# Antibody Fv substitutions at the interface with a Lar family protein

The target is a bacterial restriction alleviation protein of the Lar family.

Target sequence: MDILESCPFCGSQHAKSSEVDIGGWMVECMDCHATGPMGRTEALSVTAWNRRHRQTPVHSQSVATAA

Starting Fv, with the heavy chain (HC) and light chain (LC) each numbered sequentially: VH: QVQLVQSGAEVKKPGSSVKVSCKASGGTSRTYWFGWVRQAPGQGLEWVGSVFPRFGIINYARKFQGRVTITADKSSNIAYMELTSLRFEDTAVYYCARTERTTIVTAGKRQYSYKDVWGQGTTVTVSS VL: QSALTQPPSASGSPGQSVTISCTGTYNDIGYGFSLSWYQQHAGKVPKLMIFEVSKRPSGVPDRFSGSKSGNTASLTVSGLQAEDEADYYCSSREYEGNVQVFGGGTKLTVL

A model of the two together, with the target as the first chain:
């Protein structure tokens, strides 16, 4: 099972993955209560939580594309 | 520690309805669900349905679809199962169970918070 | 009519290992890891022994173990003891139906 990444909203490393439907798992941040997409297994809920949008570092970003 | 107490035994006539309650006490988690399982005399376990109170998610076994209604009152921590149009073969002990399947992660360390607590059972007898 | 097939009985002598099978389909056992095992002593409520195929709840001895291969799950009780005499049920979720199913149960006798 993948390592659960920190919360993308508050940075917390304190989260839970819970069965919230029969065969439906969801990660929730225990500090800000943000929730990730549902997965059919615990492992898939962690994968879904980790599949967040990530910002390209500023110094590697083209000036033309930022206009 | 979670404890489940079910309503008392019922004797019903064919064609009538029964409503069994299951009250949970002692738990603080909001990520749990109630399952209803019955066991006819000398027979195995049979799943009836479930409710997840936080999101209002309800599932029924196909055999009981149309005759069973499962509800929960999350403020009082009580689940209910109502079975209508009772038949002789509905004679069984009806169990509720409260299930929590949660993995807690703190700074990369995993803890299982897995709880599976059963009520004492409610005997429902259907006789004429 | 059970969706999961278990042998109706199993037996072993104290100290031996006994394996109880639970056979279903891809939809309930083959896909995912939702398979559980319950123990029920005569006149008692069921107790969860194994969840997610092979995980043990706190307080369940490690001589109880679970596994699966294809559409068949197995509960193995090693170092068999007299108190292991009970009925054992497998249970799983169906992948497409959001329902739970039970096996027909296996009566384990300790000789």
């Amino acid at each position: 099972m993948d390592i659960l990444e920190s919360c993308p909203f508050c940075g917390s490393q304190h989260a839970k993955s819970s069965e919230v439907d029969i065969g439906g798992w969801m990660v929730e941040c225990m500090d800000c209560h943000a929730t990730g997409p549902m997965g059919r297994t615990e492992a898939l809920s962690v994968t879904a939580w980790n599949r967040r949008h990530r910002q390209t570092p500023v110094h590697s970003q083209s000036v033309a594309t930022a206009a | 520690q979670v404890q489940l107490v079910q309503s008392g035994a019922e004797v019903k006539k064919p064609g009538s309805s029964v409503k069994v309650s299951c009250k949970a006490s002692g738990g603080t988690s909001r990520t749990y669900w109630f399952g209803w399982v019955r066991q006819a005399p000398g027979q195995g376990l049979e799943w009836v349905g479930s409710v997840f109170p936080r999101f209002g998610i309800i599932n029924y076994a196909r055999k009981f679809q149309g005759r069973v209604t499962i509800t929960a009152d999350k403020s009082s921590n009580i689940a209910y199962m109502e079975l209508t149009s009772l038949r002789f073969e509905d004679t069984a002990v009806y169990y509720c169970a409260r299930t929590e399947r949660t993995t807690i992660v703190t700074a990369g360390k995993r803890q299982y918070s897995y709880k599976d607590v059963w009520g004492q059972g409610t005997t429902v007898t259907v006789s004429s | 009519q059970s969706a999961l097939t278990q042998p109706p009985s199993a037996s072993g002598s104290p100290g031996q290992s006994v394996t109880i099978s639970c056979t279903g389909t891809y939809n309930d056992i083959g896909y995912g890891f939702s398979l559980s095992w319950y123990q029920q002593h005569a006149g008692k409520v069921p107790k969860l022994m194994i969840f997610e195929v092979s995980k043990r709840p706190s307080g369940v001895p490690d001589r109880f173990s679970g596994s699966k291969s294809g559409n068949t799950a197995s509960l193995t009780v090693s170092g068999l003891q007299a108190e292991d005499e009970a009925d054992y049920y497998c249970s799983s979720r169906e992948y497409e139906g959001n329902v739970q199913v039970f096996g027909g149960g296996t009566k384990l006798t300790v000789l």

All structures and binding outcomes described here are computed predictions, and none comes from an experiment.

## Heavy- and light-chain loops facing the target

Changing HC tryptophan 33 to arginine gives a predicted gain. In CDR-H1, the tryptophan only grazes target Glu19, and the arginine is just as marginal against target Ile22. The clearer changes lie elsewhere: HC Phe52 now rests against target Glu19, and LC Asn98 forms a hydrogen bond with target Asp21. LC Arg93, meanwhile, loses its salt bridge to target Glu19 and approaches the like-charged target Arg40. The benefit may therefore be indirect, with removal of the bulky indole letting neighbouring residues settle. This becomes the working design.

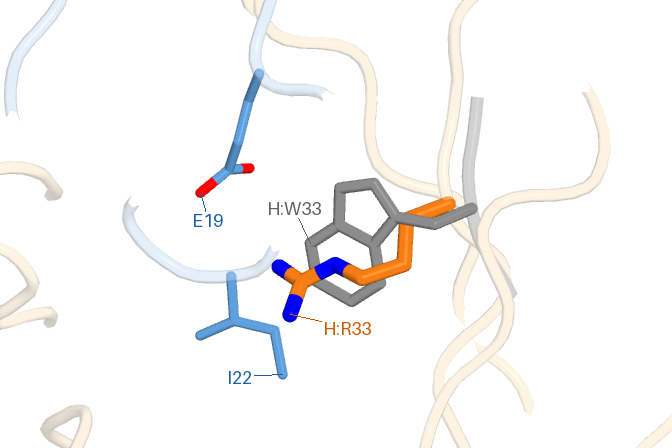
HC tryptophan 33 to arginine is shown with target Glu19 and Ile22, with the old side chain in gray, the new one in orange and target residues in blue. These views use one predicted model apiece and draw its polar contacts as dashes; a bond that most other predictions lack is treated as absent in the text.

With LC asparagine 98 to arginine, predicted binding is essentially unchanged. This CDR-L3 position trades a hydrogen bond to target Asp21 for a salt bridge. Other charge pairs also rearrange: target Glu42 exchanges LC Lys55 for HC Arg110, and LC Arg93 returns to target Glu19. The added pairing may only repay the cost of desolvating and ordering long charged side chains. The asparagine is kept.

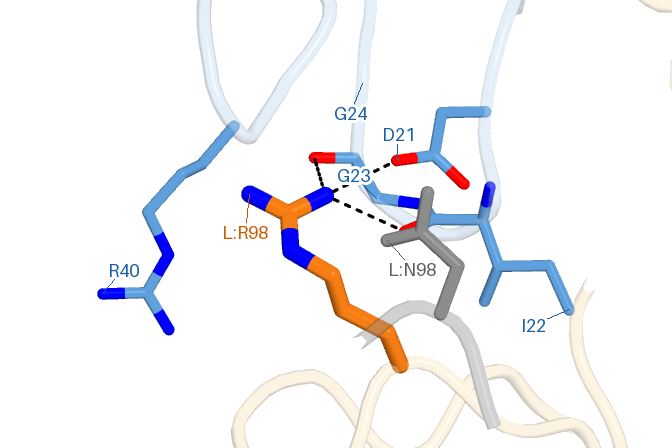
LC asparagine 98 to arginine is shown with target Asp21, Ile22, Gly23, Gly24 and Arg40.

The design carrying HC threonine 106 to glutamine is a far poorer predicted binder. The threonine, in CDR-H3, both lies against target His14 and hydrogen-bonds to it. The variant cannot be placed reliably on the target, so its contacts are unknown. A short, branched polar residue plausibly fits here in a way that a longer, more flexible amide cannot.

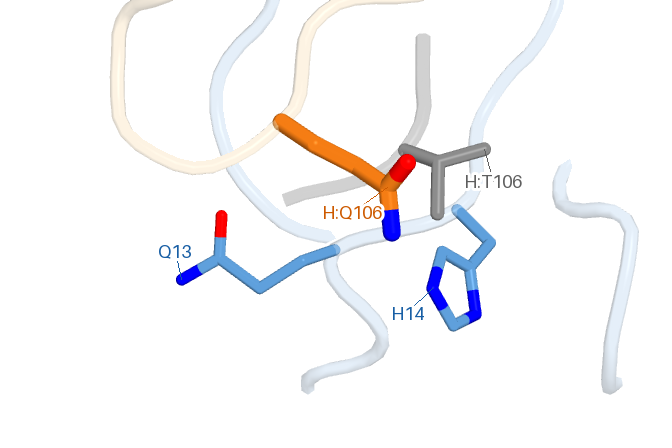
HC threonine 106 to glutamine is shown beside target Gln13 and His14.

The modelled interface deteriorates sharply on changing HC asparagine 59 to tyrosine. At this CDR-H2 position, either residue hydrogen-bonds to target Asp21 and touches target Ile22. Among the changes elsewhere, framework residue HC Trp47 loses target Ile22, and HC Ala107 loses its backbone hydrogen bond to target Gln13. The larger ring may preserve its own contacts while displacing other parts of the binder, and a new contact between HC Thr31 and target Val20 does not compensate.

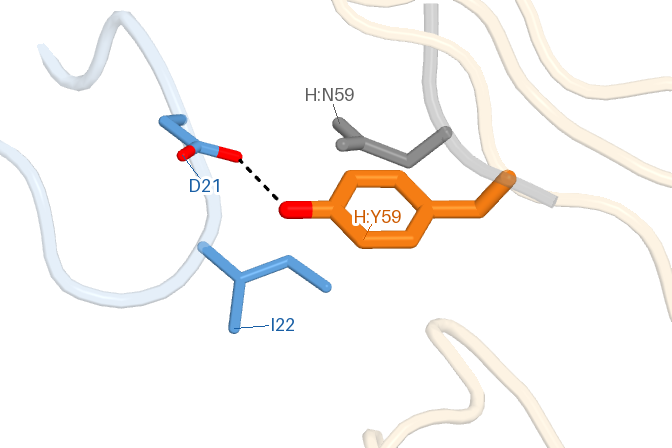
HC asparagine 59 to tyrosine is shown with target Asp21 and Ile22.

LC serine 34 to threonine is expected to hurt binding. The CDR-L1 serine makes only glancing contact with target Gly23, and the threonine has no consistent partner. The salt bridge from LC Lys55 to target Glu42 disappears, but it also does so without penalty in the LC Arg98 design. The contacts do not readily explain this loss.

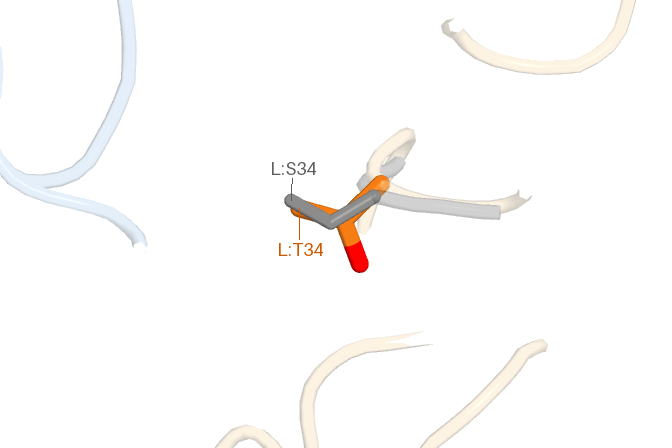
LC serine 34 to threonine is shown with the old binder laid onto the new pose, and no target residue is near enough to be drawn.

## CDR-H3 beside target Trp25 and Glu42

A large predicted loss follows from HC arginine 101 to serine. The backbone hydrogen bond to target Glu19 survives, but the serine no longer lies against the target's Glu19 and Trp25 as the arginine does. Arginine offers a long aliphatic stem and a flat guanidinium group, both suited to an aromatic neighbour. Backbone pairing alone appears insufficient at this position.

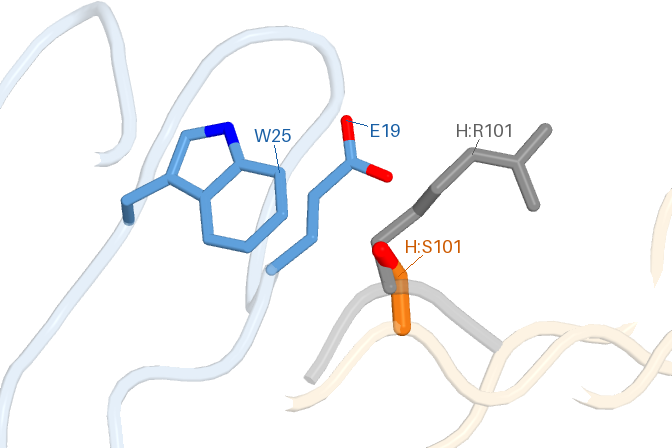
HC arginine 101 to serine is shown with target Glu19 and Trp25.

HC tyrosine 114 to leucine makes a much poorer predicted binder. The tyrosine hydrogen-bonds to target Glu42, whereas leucine, shorter and without a hydroxyl, finds no lasting contact. Target Glu42 switches from LC Lys55 to HC Arg110, and the backbone bond between HC Ala107 and target Gln13 is lost. The reach of the tyrosine probably helps to hold CDR-H3 against the target. The working design still carries only HC Arg33.

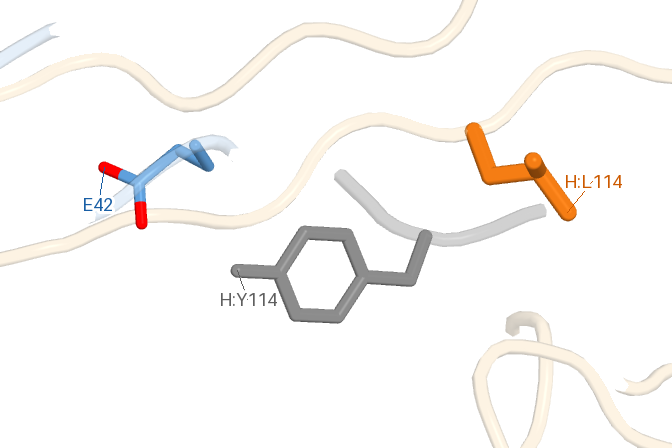
HC tyrosine 114 to leucine is shown with target Glu42.

With HC threonine 103 to valine, the modelled interface improves. Valine has nearly the same shape as threonine, with a methyl group in place of the hydroxyl. It keeps the backbone hydrogen bond to target Ser17 and replaces the hydrogen bond to target Glu42 with van der Waals contact. That glutamate pairs with HC Arg110 instead of LC Lys55, HC Tyr114 settles against target Trp25, and HC Arg101 gives up its packing against target Glu19. The position seems to suit a nonpolar group, perhaps because the carboxylate can find a partner elsewhere. HC Val103 joins the working design.

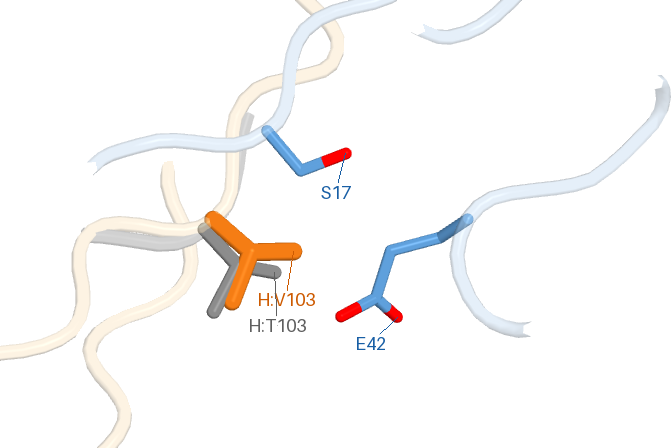
HC threonine 103 to valine is shown with target Ser17 and Glu42.

In this new background, HC tyrosine 114 to leucine again gives a large predicted loss. The tyrosine being replaced now lies against target Trp25, and the leucine variant yields no dependable model of the complex. Leucine thus fares poorly whether the tyrosine's main contact is polar or aromatic, which suggests that hydrophobicity cannot stand in for the size and shape of the ring.

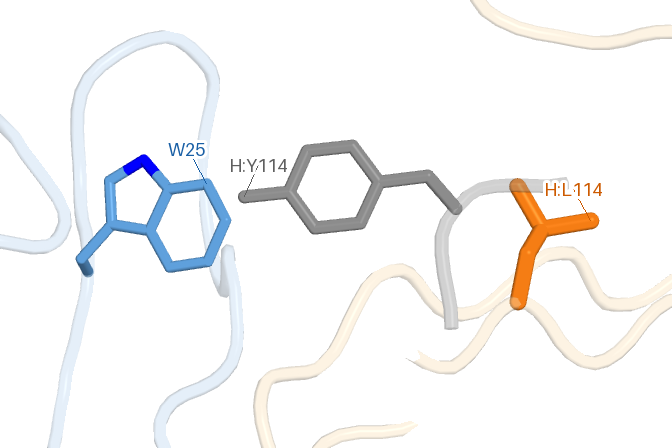
HC tyrosine 114 to leucine is shown with target Trp25.

## Contacts from CDR-H1, CDR-L3 and CDR-H2

Changing HC threonine 31 to glycine is expected to hurt binding severely. The CDR-H1 threonine sits against Ser18 in a target strand, while the placement of the glycine variant is too uncertain to interpret. Glycine removes the side chain and frees the backbone, and either effect could account for the loss.

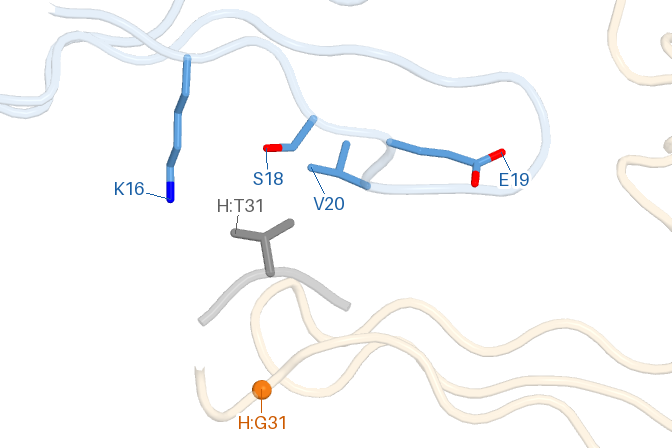
HC threonine 31 to glycine is shown with target Lys16, Ser18, Glu19 and Val20, with the variant laid onto the earlier design's pose.

LC tyrosine 95 to lysine leaves predicted binding about level. Both residues make a backbone hydrogen bond from CDR-L3 to target Arg40, but only the tyrosine also leans on that arginine. The ring's contact appears to contribute little, and the added positive charge carries no evident penalty. The working design retains the tyrosine.

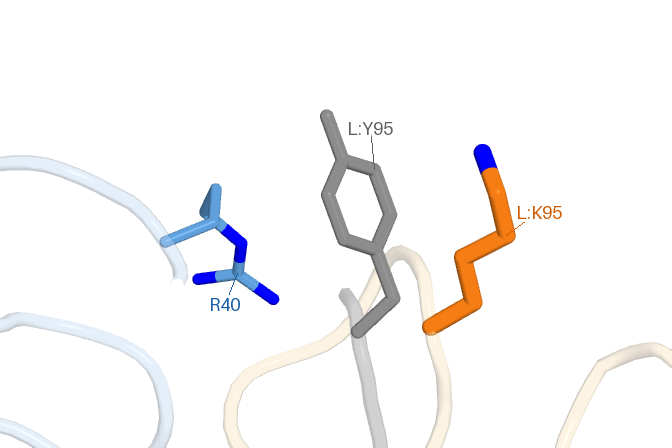
LC tyrosine 95 to lysine is shown with target Arg40.

On changing HC arginine 54 to glutamine, the modelled interface deteriorates markedly. The CDR-H2 arginine forms a salt bridge with target Glu28, although it also lies near the positive target Lys16. Glutamine removes both interactions and merely brushes target Thr35. The losses extend to HC Phe52 against target Glu19, HC Tyr114 against target Trp25, and the hydrogen bond from LC Asn98 to target Arg40. The salt bridge is probably worth considerably more than the nearby repulsion costs.

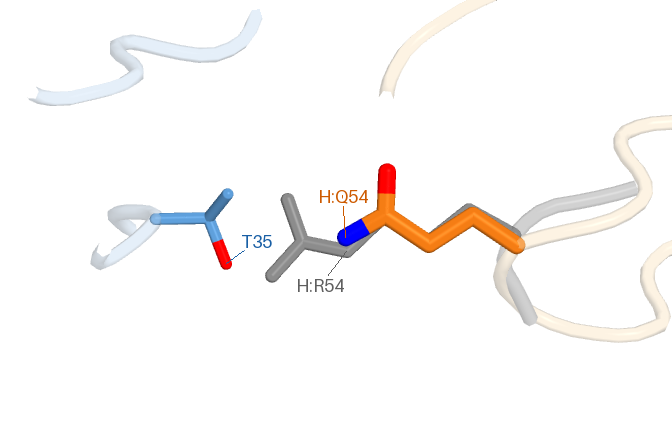
HC arginine 54 to glutamine is shown with target Thr35, with the old binder laid onto the new pose.

HC arginine 54 to glycine likewise produces a far poorer predicted binder. Glycine keeps no stable contact with the target, and once more HC Tyr114 leaves target Trp25 and LC Asn98 loses target Arg40. Since a polar side chain and no side chain behave alike, the missing charge pair with target Glu28 is the likely common cause. It may also help to orient the whole Fv.

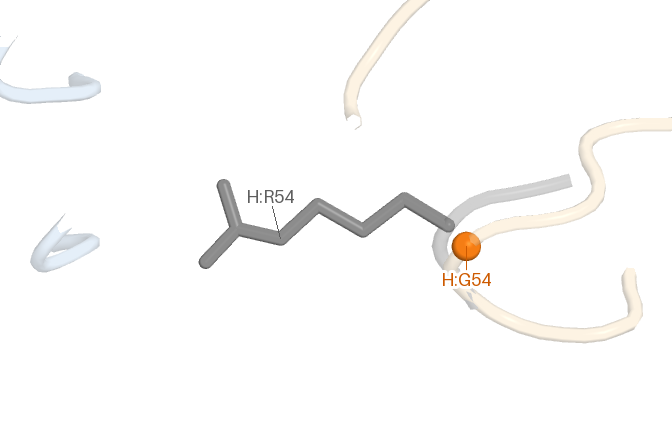
HC arginine 54 to glycine is shown with the old binder laid onto the new pose, and no target residue lies close enough to appear.

## CDR-H3 and the target's N terminus

HC arginine 110 to tyrosine brings a large predicted loss. In the working design, the arginine lies against target Met1 and forms a salt bridge with Glu42 in a target helix. No trustworthy pose emerges for the tyrosine variant. A neutral ring cannot replace the charge pair, which may matter especially now that HC Val103 offers that glutamate no hydrogen bond.

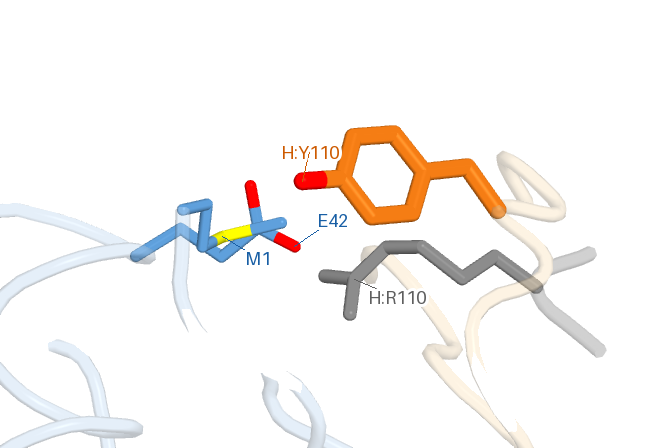
HC arginine 110 to tyrosine is shown with target Met1 and Glu42.

HC valine 105 to leucine is expected to help binding. Both residues touch target Leu4 and pair through the backbone with target Ala15, and the only added contact is HC Arg110 packing against target Glu42. Leucine is longer by one carbon and may fill the hydrophobic space beside target Leu4 more completely, although the contacts alone do not establish this. The substitution is carried into the working design.

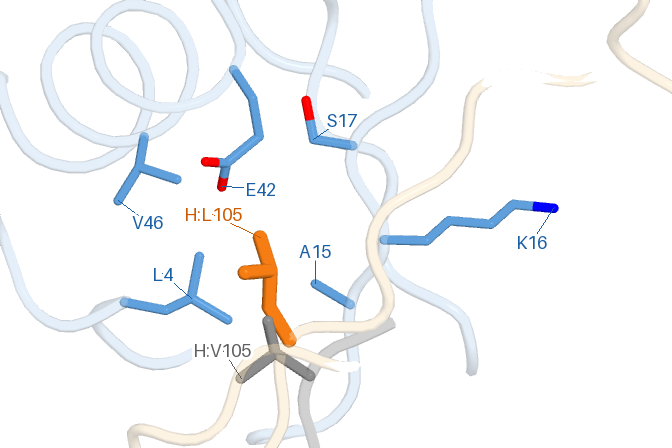
HC valine 105 to leucine is shown with target Leu4, Ala15, Lys16, Ser17, Glu42 and Val46.

## Aromatic side chains of CDR-H2 and CDR-L3

The design with HC phenylalanine 52 to leucine is a poorer predicted binder. The CDR-H2 ring spans target Glu19, Val20, Asp21 and Ile22, of which leucine reaches only Val20. HC Trp47 also parts from target Ile22, and LC Asn98 loses its hydrogen bond to target Arg40. A broad, flat side chain seems to cover this extended stretch better than a branched aliphatic one.

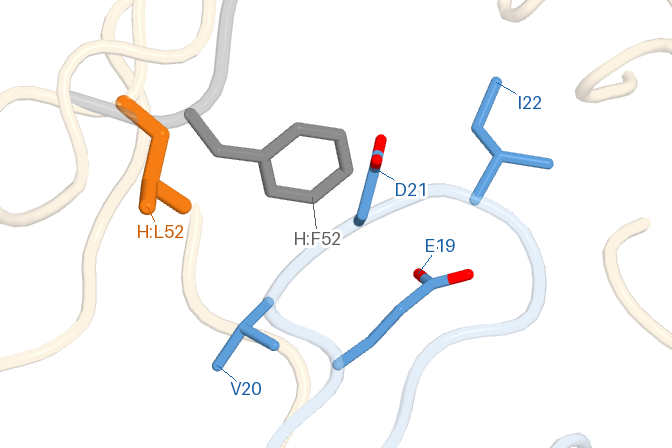
HC phenylalanine 52 to leucine is shown with target Glu19, Val20, Asp21 and Ile22.

Changing LC tyrosine 95 to leucine gives no appreciable predicted gain or loss. Where the tyrosine supplies packing and a backbone hydrogen bond to target Arg40, leucine scarcely reaches it. The hydrogen bond from HC Asn59 to target Asp21 also disappears. Together with the lysine design, this suggests that the CDR-L3 position is permissive. The substitution is not adopted.

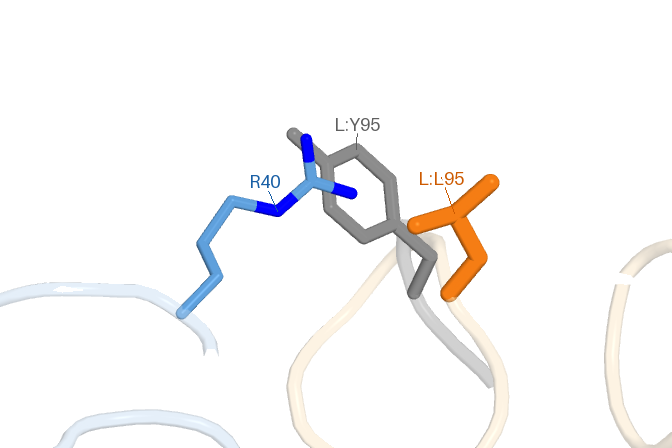
LC tyrosine 95 to leucine is shown with target Arg40.

HC phenylalanine 55 to tyrosine is expected to make little difference. The CDR-H2 ring stays against target Val20 but no longer meets target Met26. The retained contact may be the more important one, and the hydroxyl gains no partner on the target. The phenylalanine remains.

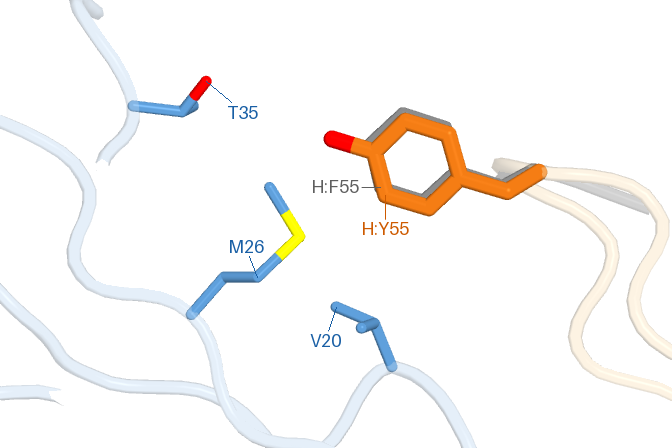
HC phenylalanine 55 to tyrosine is shown with target Val20, Met26 and Thr35.

## The whole interface

The best design combines HC tryptophan 33 to arginine, HC threonine 103 to valine and HC valine 105 to leucine, with an unchanged LC. It is a far better predicted binder than the starting Fv, and its interface is modelled with confidence.

Final sequence: VH: QVQLVQSGAEVKKPGSSVKVSCKASGGTSRTYRFGWVRQAPGQGLEWVGSVFPRFGIINYARKFQGRVTITADKSSNIAYMELTSLRFEDTAVYYCARTERTVILTAGKRQYSYKDVWGQGTTVTVSS VL: QSALTQPPSASGSPGQSVTISCTGTYNDIGYGFSLSWYQQHAGKVPKLMIFEVSKRPSGVPDRFSGSKSGNTASLTVSGLQAEDEADYYCSSREYEGNVQVFGGGTKLTVL

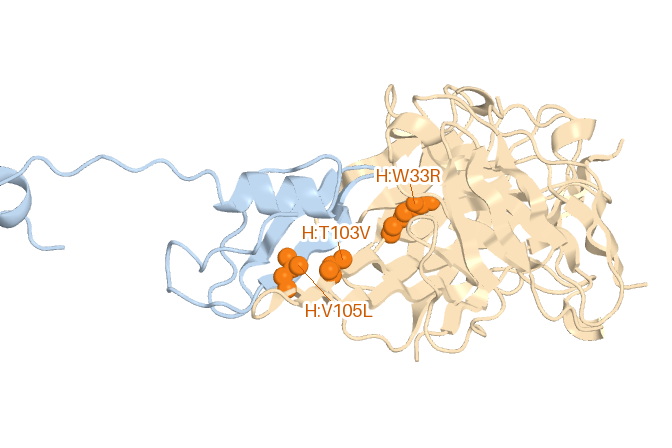
The final complex is shown with the target in pale blue, the binder in pale orange and the side chains that differ from the start as orange spheres.

The predictions favor an interface carried mainly by the HC, with the CDR-H3 backbone paired to target Ala15, Ser17 and Glu19. Along this strand they reward modest nonpolar adjustments that preserve the pairing: HC Val103 against target Glu42 and HC Leu105 against target Leu4. They also favor long, positively charged side chains at HC Arg54 for target Glu28, HC Arg110 for target Glu42 and HC Arg101 beside target Trp25. Arginine is preferred to tryptophan at HC position 33, apparently for indirect reasons.

Aromatic rings are favored over leucine at HC Phe52, across target Glu19 to Ile22, and at HC Tyr114, against target Trp25. Compact polar residues suit HC Thr31, HC Asn59 and HC Thr106, which meet target Ser18, Asp21 and His14, respectively. LC positions 95 and 98 and HC position 55 tolerate the substitutions tried without benefiting. The models argue against replacing the contacting HC arginines with neutral residues, stripping the side chain from HC Thr31, or enlarging HC Asn59, HC Thr106 or LC Ser34.